# A nanobody at the strands and helix of a DUF4406 protein

The surface this nanobody covered on its target, a DUF4406 domain-containing protein, had a hydrophobic patch where a helix met several strands. An aspartate on one strand and a charged C-terminal tail offered polar contacts nearby.

Target sequence: MNIYISGPIEGVDNYREKFERAKRIIEKGENKVINPAGLDLYGLTREQILNLDLVLLNLCDTIYMLKGWESSCGANREFGYALAKGMDIMFERDE

Starting nanobody: QVQLQESGGGLVQPGGSLRLSCAASGTSYTIAIIGWYRQAPGKERELVASIRSLGRTNYAESVEGRFTISRDNVKNTLYLQMNSLKPEDTAMYYCRDNFENSWGQGTQVTVSS

Structure prediction before any mutation:
């Protein structure tokens, strides 16, 4: 599976750790992963970053939604795109 | 690491029905794509049915119209309703998670001739 990680970044102090934890879980299963939180996109506007993230998302077949995504505008935009495209959807959860 | 446990197999007469369950545990995520496979003695393991995260299903031609796959995302459990069973359906039935490429231990289904 080719998996894009989506979740809150703004206002989340440890967002990089949360994205990396998800990446490690995904990689255990012979999956490919795009972690947008690992990209250094200095010099771009917020809108340009969000649009680039949709391009990256379009390269995947599955979206992996981190907890708290419901309160993130960027994650909601990505979720809506994934639904419209008919992608498979996974949600982070407690065990 | 996901753990898969099948149940609901047994001995049934031709024309009968069984419902298989596959309980998934040990995950921090919802399972995206999961399916049922079967292996008869002397044959290769074959796909029976699969279900995607949004509920789209796929069936082997030999079982279409007789078998129904479903899932309960709250219980993290997969089901296979098997109706109009035939001796040719006799096999060990396995559930599989595509995300971790994990298999259950299997449950035997035997349809007496």
């Amino acid at each position: 599976m080719n998996i894009y990680i989506s979740g809150p970044i703004e206002g989340v102090d440890n967002y990089r750790e949360k994205f990396e934890r998800a990446k490690r879980i995904i990689e255990k299963g012979e999956n490919k992963v795009i972690n947008p939180a690992g990209l250094d996109l200095y010099g771009l506007t917020r809108e340009q970053i969000l649009n680039l993230d949709l391009v990256l998302l379009n390269l995947c077949d599955t979206i992996y939604m981190l907890k708290g995504w419901e309160s993130s505008c960027g994650a909601n935009r990505e979720f809506g795109y994934a639904l419209a495209k008919g992608m498979d959807i996974m949600f982070e959860r407690d065990e | 690491q996901v753990q898969l446990q099948e149940s609901g197999g047994g001995l049934v007469q031709p024309g009968g029905s069984l419902r298989l369950s596959c309980a998934a545990s040990g995950t921090s995520y919802t399972i995206a794509i999961i399916g049922w496979y079967r292996q008869a003695p002397g044959k290769e393991r074959e796909l029976v049915a699969s279900i995607r995260s949004l509920g789209r299903t796929n069936y082997a031609e030999s079982v279409e119209g007789r078998f129904t796959i479903s899932r309960d995302n709250v219980k993290n459990t997969l089901y296979l309703q098997m109706n109009s069973l035939k001796p040719e359906d006799t096999a060990m039935y396995y559930c599989r998670d595509n995300f971790e490429n994990s298999w259950g231990q299997g449950t035997q289904v035997t349809v007496s001739s």

All structures and binding effects described here were computed, and none was tested experimentally. Numbering runs sequentially along each chain rather than following an antibody scheme. Each variant was built on the best design so far, called the baseline, and compared with it.

## The CDR loops along the strand and tail

The first variant combined S28T, S53N and E100R. In CDR1, S28 made a backbone hydrogen bond with target R93. In CDR2, S53 bonded to target D88 and I89, while E100 in CDR3 grazed target G29. The variant was flagged for a large predicted affinity loss. No reliable pose emerged, but asparagine may have fitted poorly where the smaller serine had bonded.

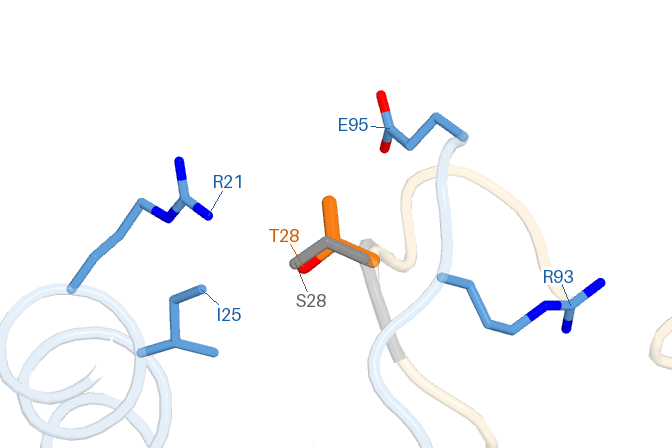
S28T near target R21, I25, R93 and E95, with the old side chain in gray, the new one in orange and target residues in blue. These views use one predicted model apiece and draw its polar contacts as dashes; the text goes by what most predictions agree on, which may be fewer bonds.

S28R and L54G changed the same CDR1 serine and a leucine that brushed target L83, M87 and I89. The computed binding call was a loss. The nanobody could not be placed confidently, though glycine might have made CDR2 too flexible.

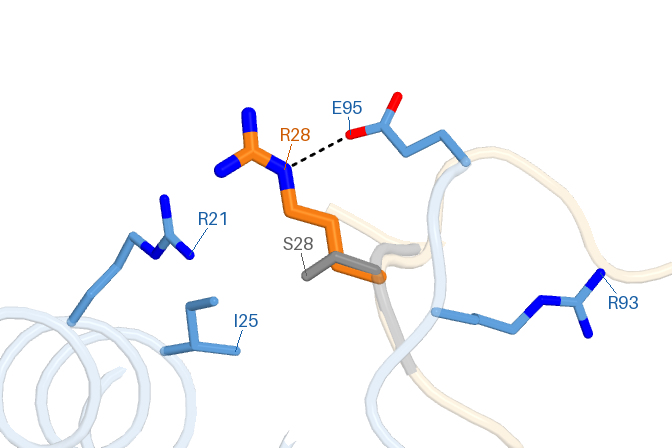
S28R beside target R21, I25, R93 and E95.

Next came I33T, S53L and E100V. I33 had rested against target D88, which S53 also bonded to, and E100 had made little contact. Against the baseline, this was predicted to be a much poorer binder. Its pose was uncertain, but leucine lacks serine's hydrogen-bonding hydroxyl, a plausible cost beside an aspartate.

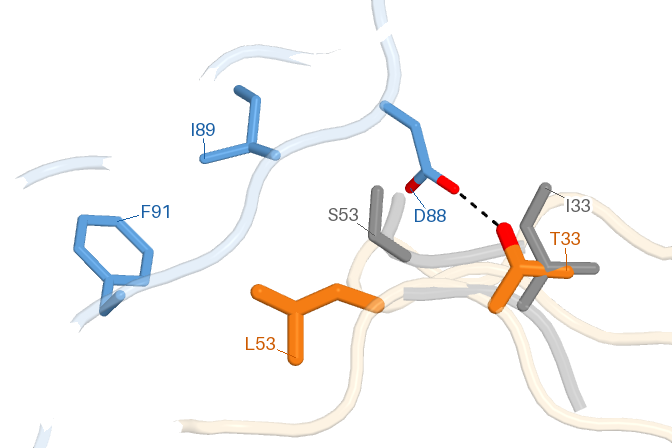
S53L and I33T with target D88, I89 and F91.

## Aromatic rings at the hydrophobic patch

Y29L and N98R replaced a tyrosine lying against target I25, Y64 and M90 and an asparagine skimming target M1. The prediction flagged a large affinity loss. With no dependable pose, contacts could not explain the result.

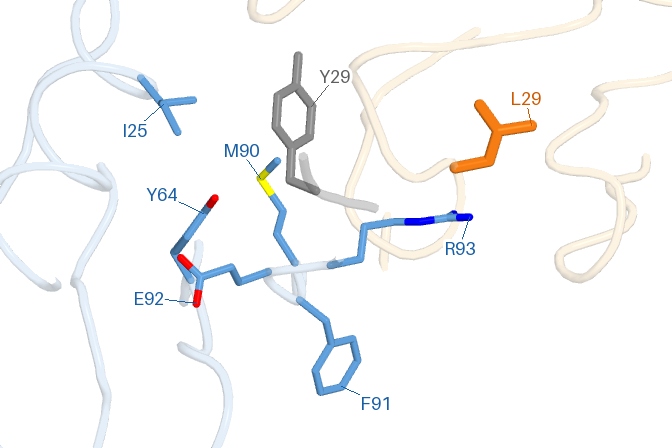
Y29L laid onto the baseline's pose, near target I25, Y64, M90 and R93.

R52S came with F99L. R52 had formed a salt bridge with target D88, while F99 nestled among target M1, I3, I25, I26, N31 and M90. The modeled binding call was a loss. No clear pose followed, but leucine may have filled the patch less fully than a broad, flat ring.

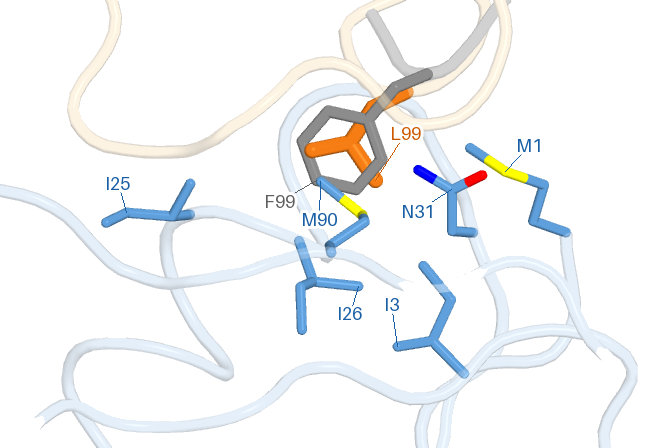
F99L among target M1, I3, I25, I26, N31 and M90.

S28A and F99W trimmed the serine beside target R93 and enlarged the ring in that patch. The pair was predicted to bind far less well than the baseline. The placement was unresolved, and tryptophan may simply have been too bulky.

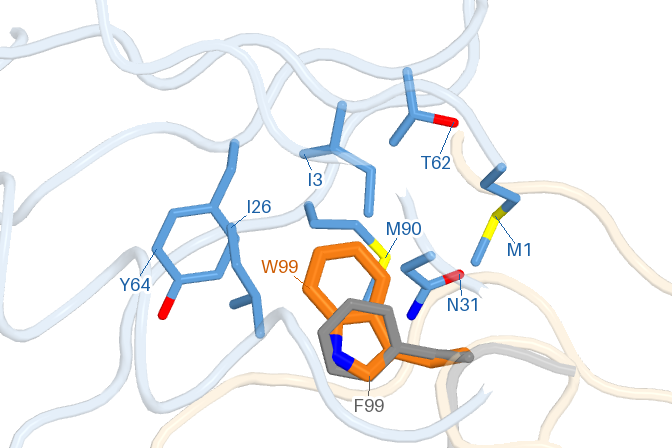
F99W among target M1, I3, I26, Y64 and M90.

## CDR1 and CDR2 beside the strand

S28D, A32P and S53N altered the two serines bonded to target R93 and D88, plus an alanine resting on target M90. They drew a flag for a large predicted drop in affinity. There was no trustworthy pose, so a proline-induced bend in CDR1 and a poor asparagine fit both remained possible.

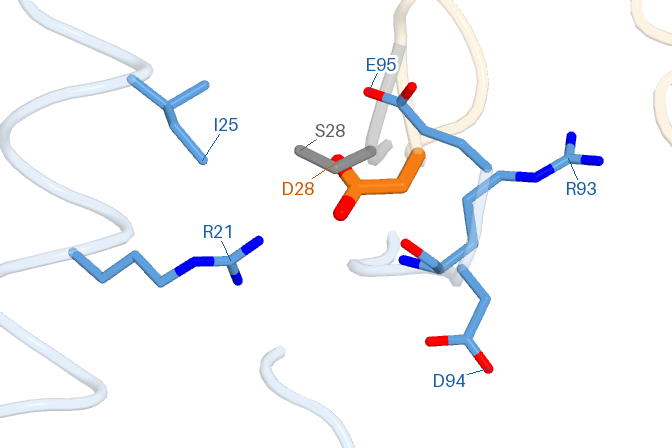
S28D overlaid on the baseline's pose, near target R21, R93, D94 and E95.

G26L, S28A and S53N changed those serines again, along with a glycine just reaching target E95. The computed call was weaker binding, with no settled pose. All three variants carrying S53N had now fallen behind, but each also changed binder position 28, so the blame could not be assigned.

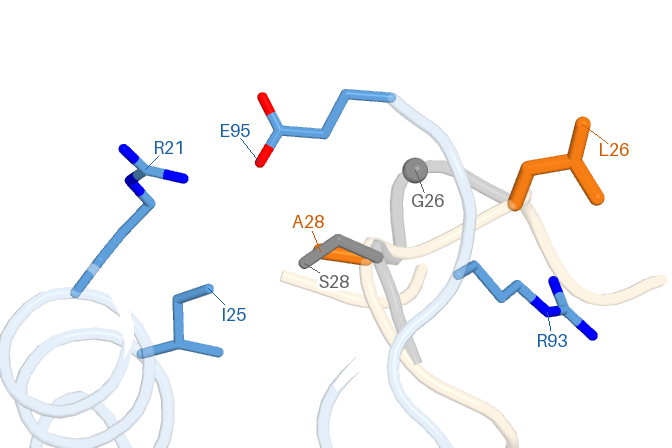
S28A and G26L near target R21, I25, R93 and E95.

I33P, I34M and R52S followed. I33 and R52 had both leaned on target D88, the arginine adding its salt bridge, while I34 had no steady contact. Against the baseline, the variant was predicted to be a better binder, and all three substitutions were carried forward.

P33 now sat against target M1 and M90, S52 hydrogen-bonded to target D88, and M34 stayed out of contact. Binder T27 and Y29 gained hydrogen bonds to target R93. In exchange, Y29 left target I25, A32 eased off target M90, and T30 lost a bond to target F91. Proline's nonpolar ring suits methionine neighbors and may also have shaped CDR1 favorably, although its effect was not isolated.

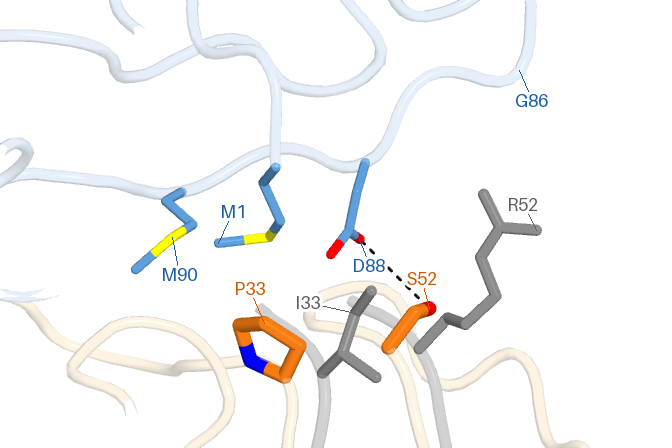
I33P and R52S with target M1, G86, D88 and M90.

## The hydrophobic patch and the aspartate

On this new baseline, S28P was paired with F99Q. S28 still bonded to the backbone of target R93, and F99 lay among target M1, I3, I25, I26, Y64 and M90. The flag was for a large predicted affinity loss. No convincing pose formed, but burying a polar amide there would probably be costly, and proline removes a backbone hydrogen-bond donor.

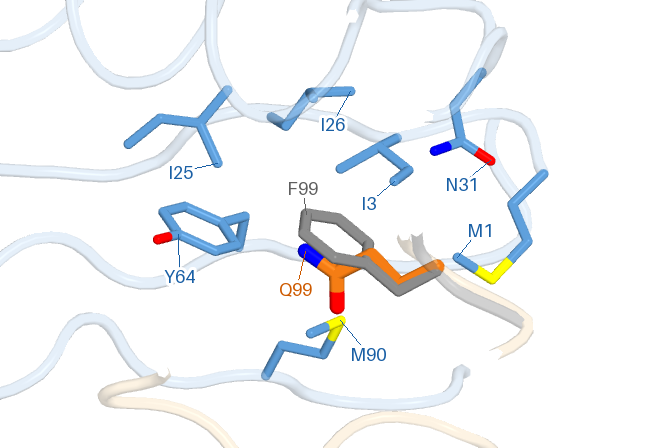
F99Q laid onto the baseline's pose, among target I3, I25, I26, Y64 and M90.

S53D and F99L changed the serine bonded to target D88 and the same ring. The modeled binding call was a large loss. New contacts could not be established, though an aspartate facing another aspartate would likely be repelled.

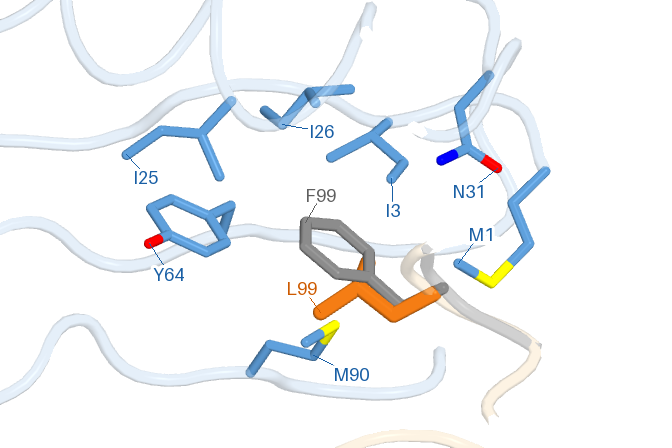
F99L overlaid on the baseline's pose, among target I3, I25, I26, Y64 and M90.

S53G and N101F removed that serine's side chain and replaced an asparagine resting on target G29. Binding was predicted to be much poorer than the baseline's. The pose was unreliable, but losing the hydroxyl beside target D88 may have contributed.

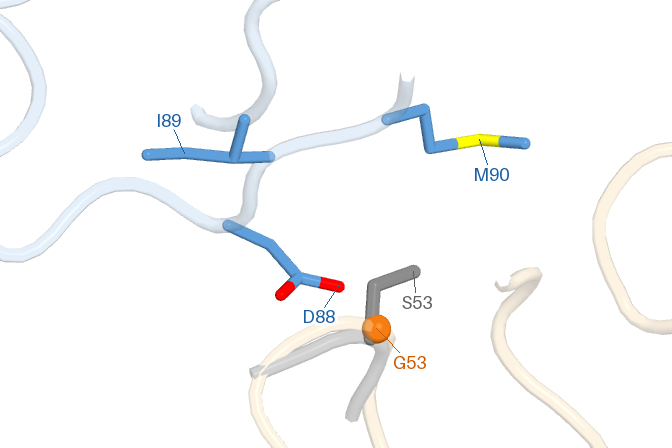
S53G beside target D88, I89 and M90.

S52R and F99Y restored arginine where serine had bonded to target D88 and added a hydroxyl to the ring in the patch. The prediction flagged a steep fall in affinity, without a firm pose. Arginine had been accommodated in the starting design, which cast suspicion on the tyrosine hydroxyl, although CDR1 had changed since then.

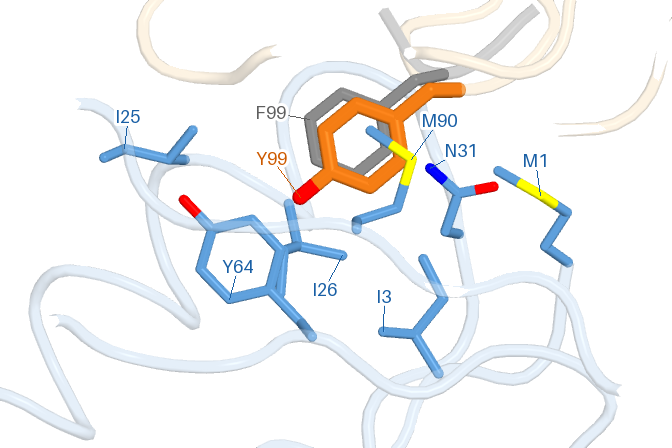
F99Y among target I3, I25, I26, N31, Y64 and M90.

## The polar rim

S52T and E100R changed the serine bonded to target D88 and a glutamate that lightly brushed target K28 and G29. The computed binding call was a gain, and both substitutions joined the baseline.

T52 pressed against target D88, and R100 formed a salt bridge with target E95. Binder T30 also bonded to target E95, and N101 to target E30, while T27 and S28 lost their bonds to target R93. A positive charge plausibly suited this acidic rim better than a negative one. Still, E100R had also appeared in the first variant, so it did not guarantee a predicted gain.

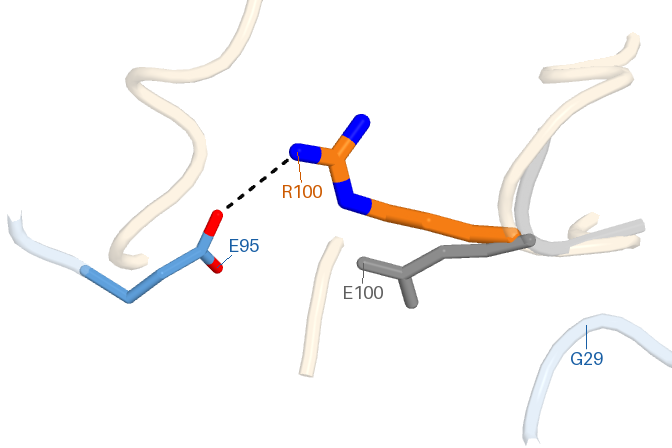
E100R with target G29 and E95.

Y29L came next with N101L. By now Y29 only grazed target R93, whereas N101 touched target G29 and bonded to target E30. Against the updated baseline, the pair was predicted to leave a far poorer binder. No pose was secure, but leucine's inability to make asparagine's side-chain hydrogen bonds offered one explanation.

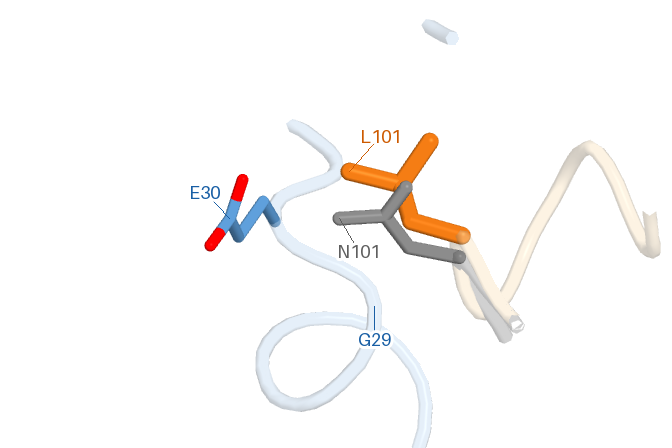
N101L laid onto the baseline's pose, beside target G29 and E30.

Y29N, F99V and R100H replaced that lightly engaged tyrosine, the ring in the patch and the arginine paired with target E95. They were flagged for a large predicted affinity loss. Although the geometry was uncertain, valine probably underfilled the patch, and mostly neutral histidine would make a poor salt-bridge partner.

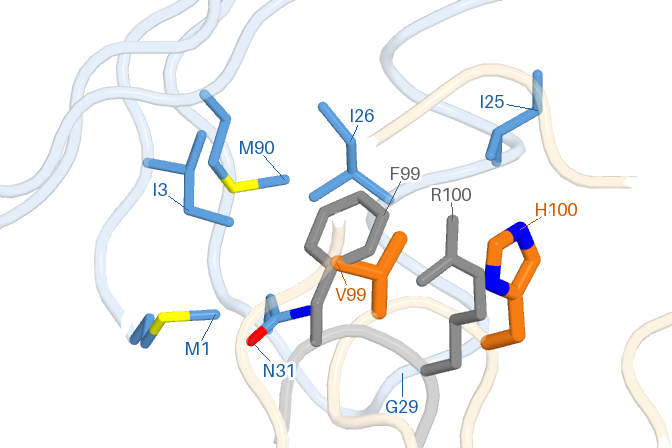
F99V and R100H near target I3, I25, I26, G29 and M90.

## Around the strand contacts

I31L and A32L changed two residues at the fringe of target M90, with I31 also skimming target R93. The modeled binding call was a loss. L31 made no lasting contact, and L32 only brushed those two target residues. Binder T30 traded its bond to target E95 for a backbone bond to target R93, and F99 regained target M1. The leucines seemed to shift the interface while adding little packing themselves.

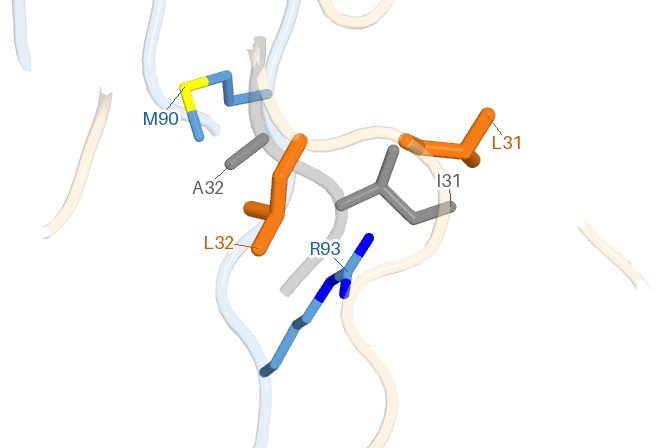
A32L and I31L beside target M90 and R93.

T27V, S53T and R56K followed. T27 had no stable contact, S53 bonded to target D88, and R56 bonded to the backbone of target G86. The variant was predicted to bind less well than the baseline. T53 kept the bonds to target D88 and added packing against target I89, but neither V27 nor K56 engaged the target. The lost arginine bond was the likeliest cause, perhaps because lysine has less reach.

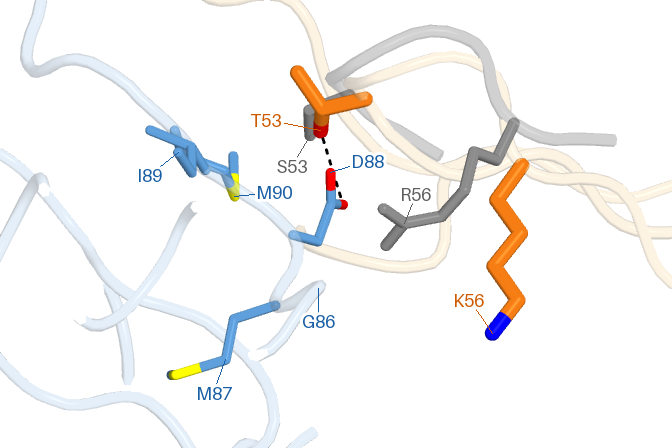
S53T and R56K along target G86, M87, D88, I89 and M90.

A32L, M34K and T52K replaced the alanine grazing target M90, a methionine with no steady contact and the threonine against target D88. The flag was for a large predicted affinity loss, and no credible pose emerged. Lysine might have been too long at position 52, or disruptive at position 34, which often faces into a nanobody's core.

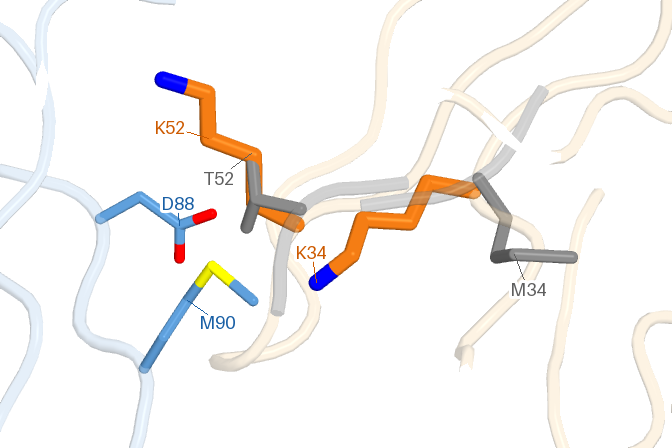
T52K and M34K overlaid on the baseline's pose, with target D88 and M90.

## The whole interface

The best design carried I33P, I34M, R52T and E100R relative to the start. It was predicted to bind far better than the starting nanobody, with moderate confidence in its modeled interface.

Final nanobody: QVQLQESGGGLVQPGGSLRLSCAASGTSYTIAPMGWYRQAPGKERELVASITSLGRTNYAESVEGRFTISRDNVKNTLYLQMNSLKPEDTAMYYCRDNFRNSWGQGTQVTVSS

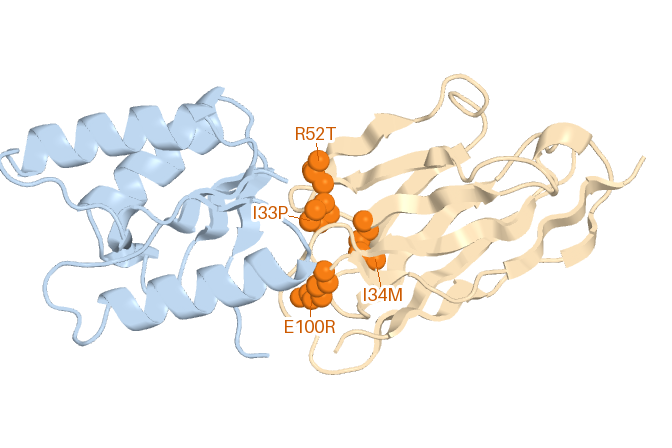
The final complex, with the target in pale blue, the binder in pale orange and side chains that differ from the start as orange spheres.

The predictions favored phenylalanine at binder position 99, set among target I3, I25, I26, Y64 and M90, with its backbone bonded to target N31. Variants with smaller, larger or more polar residues there all fared worse, though each carried other substitutions too. Proline at binder position 33 extended the nonpolar contact across target M1 and M90.

Around target D88, they favored compact side chains: threonine at binder position 52 and a hydrogen-bonding serine at 53, with no salt bridge required. Alongside these, binder L54 lay against target I89 and R56 reached the backbone of target G86. At the acidic rim, the preferred partners were positive or polar, with binder R100 and T30 meeting target E95 and N101 meeting target E30.

The same predictions argued against replacing the binder's ring at 99, removing its hydroxyl at 53 or giving up its polar contacts at 56, 100 and 101. They also gave no support to adding bulk at 32 or charge at 34.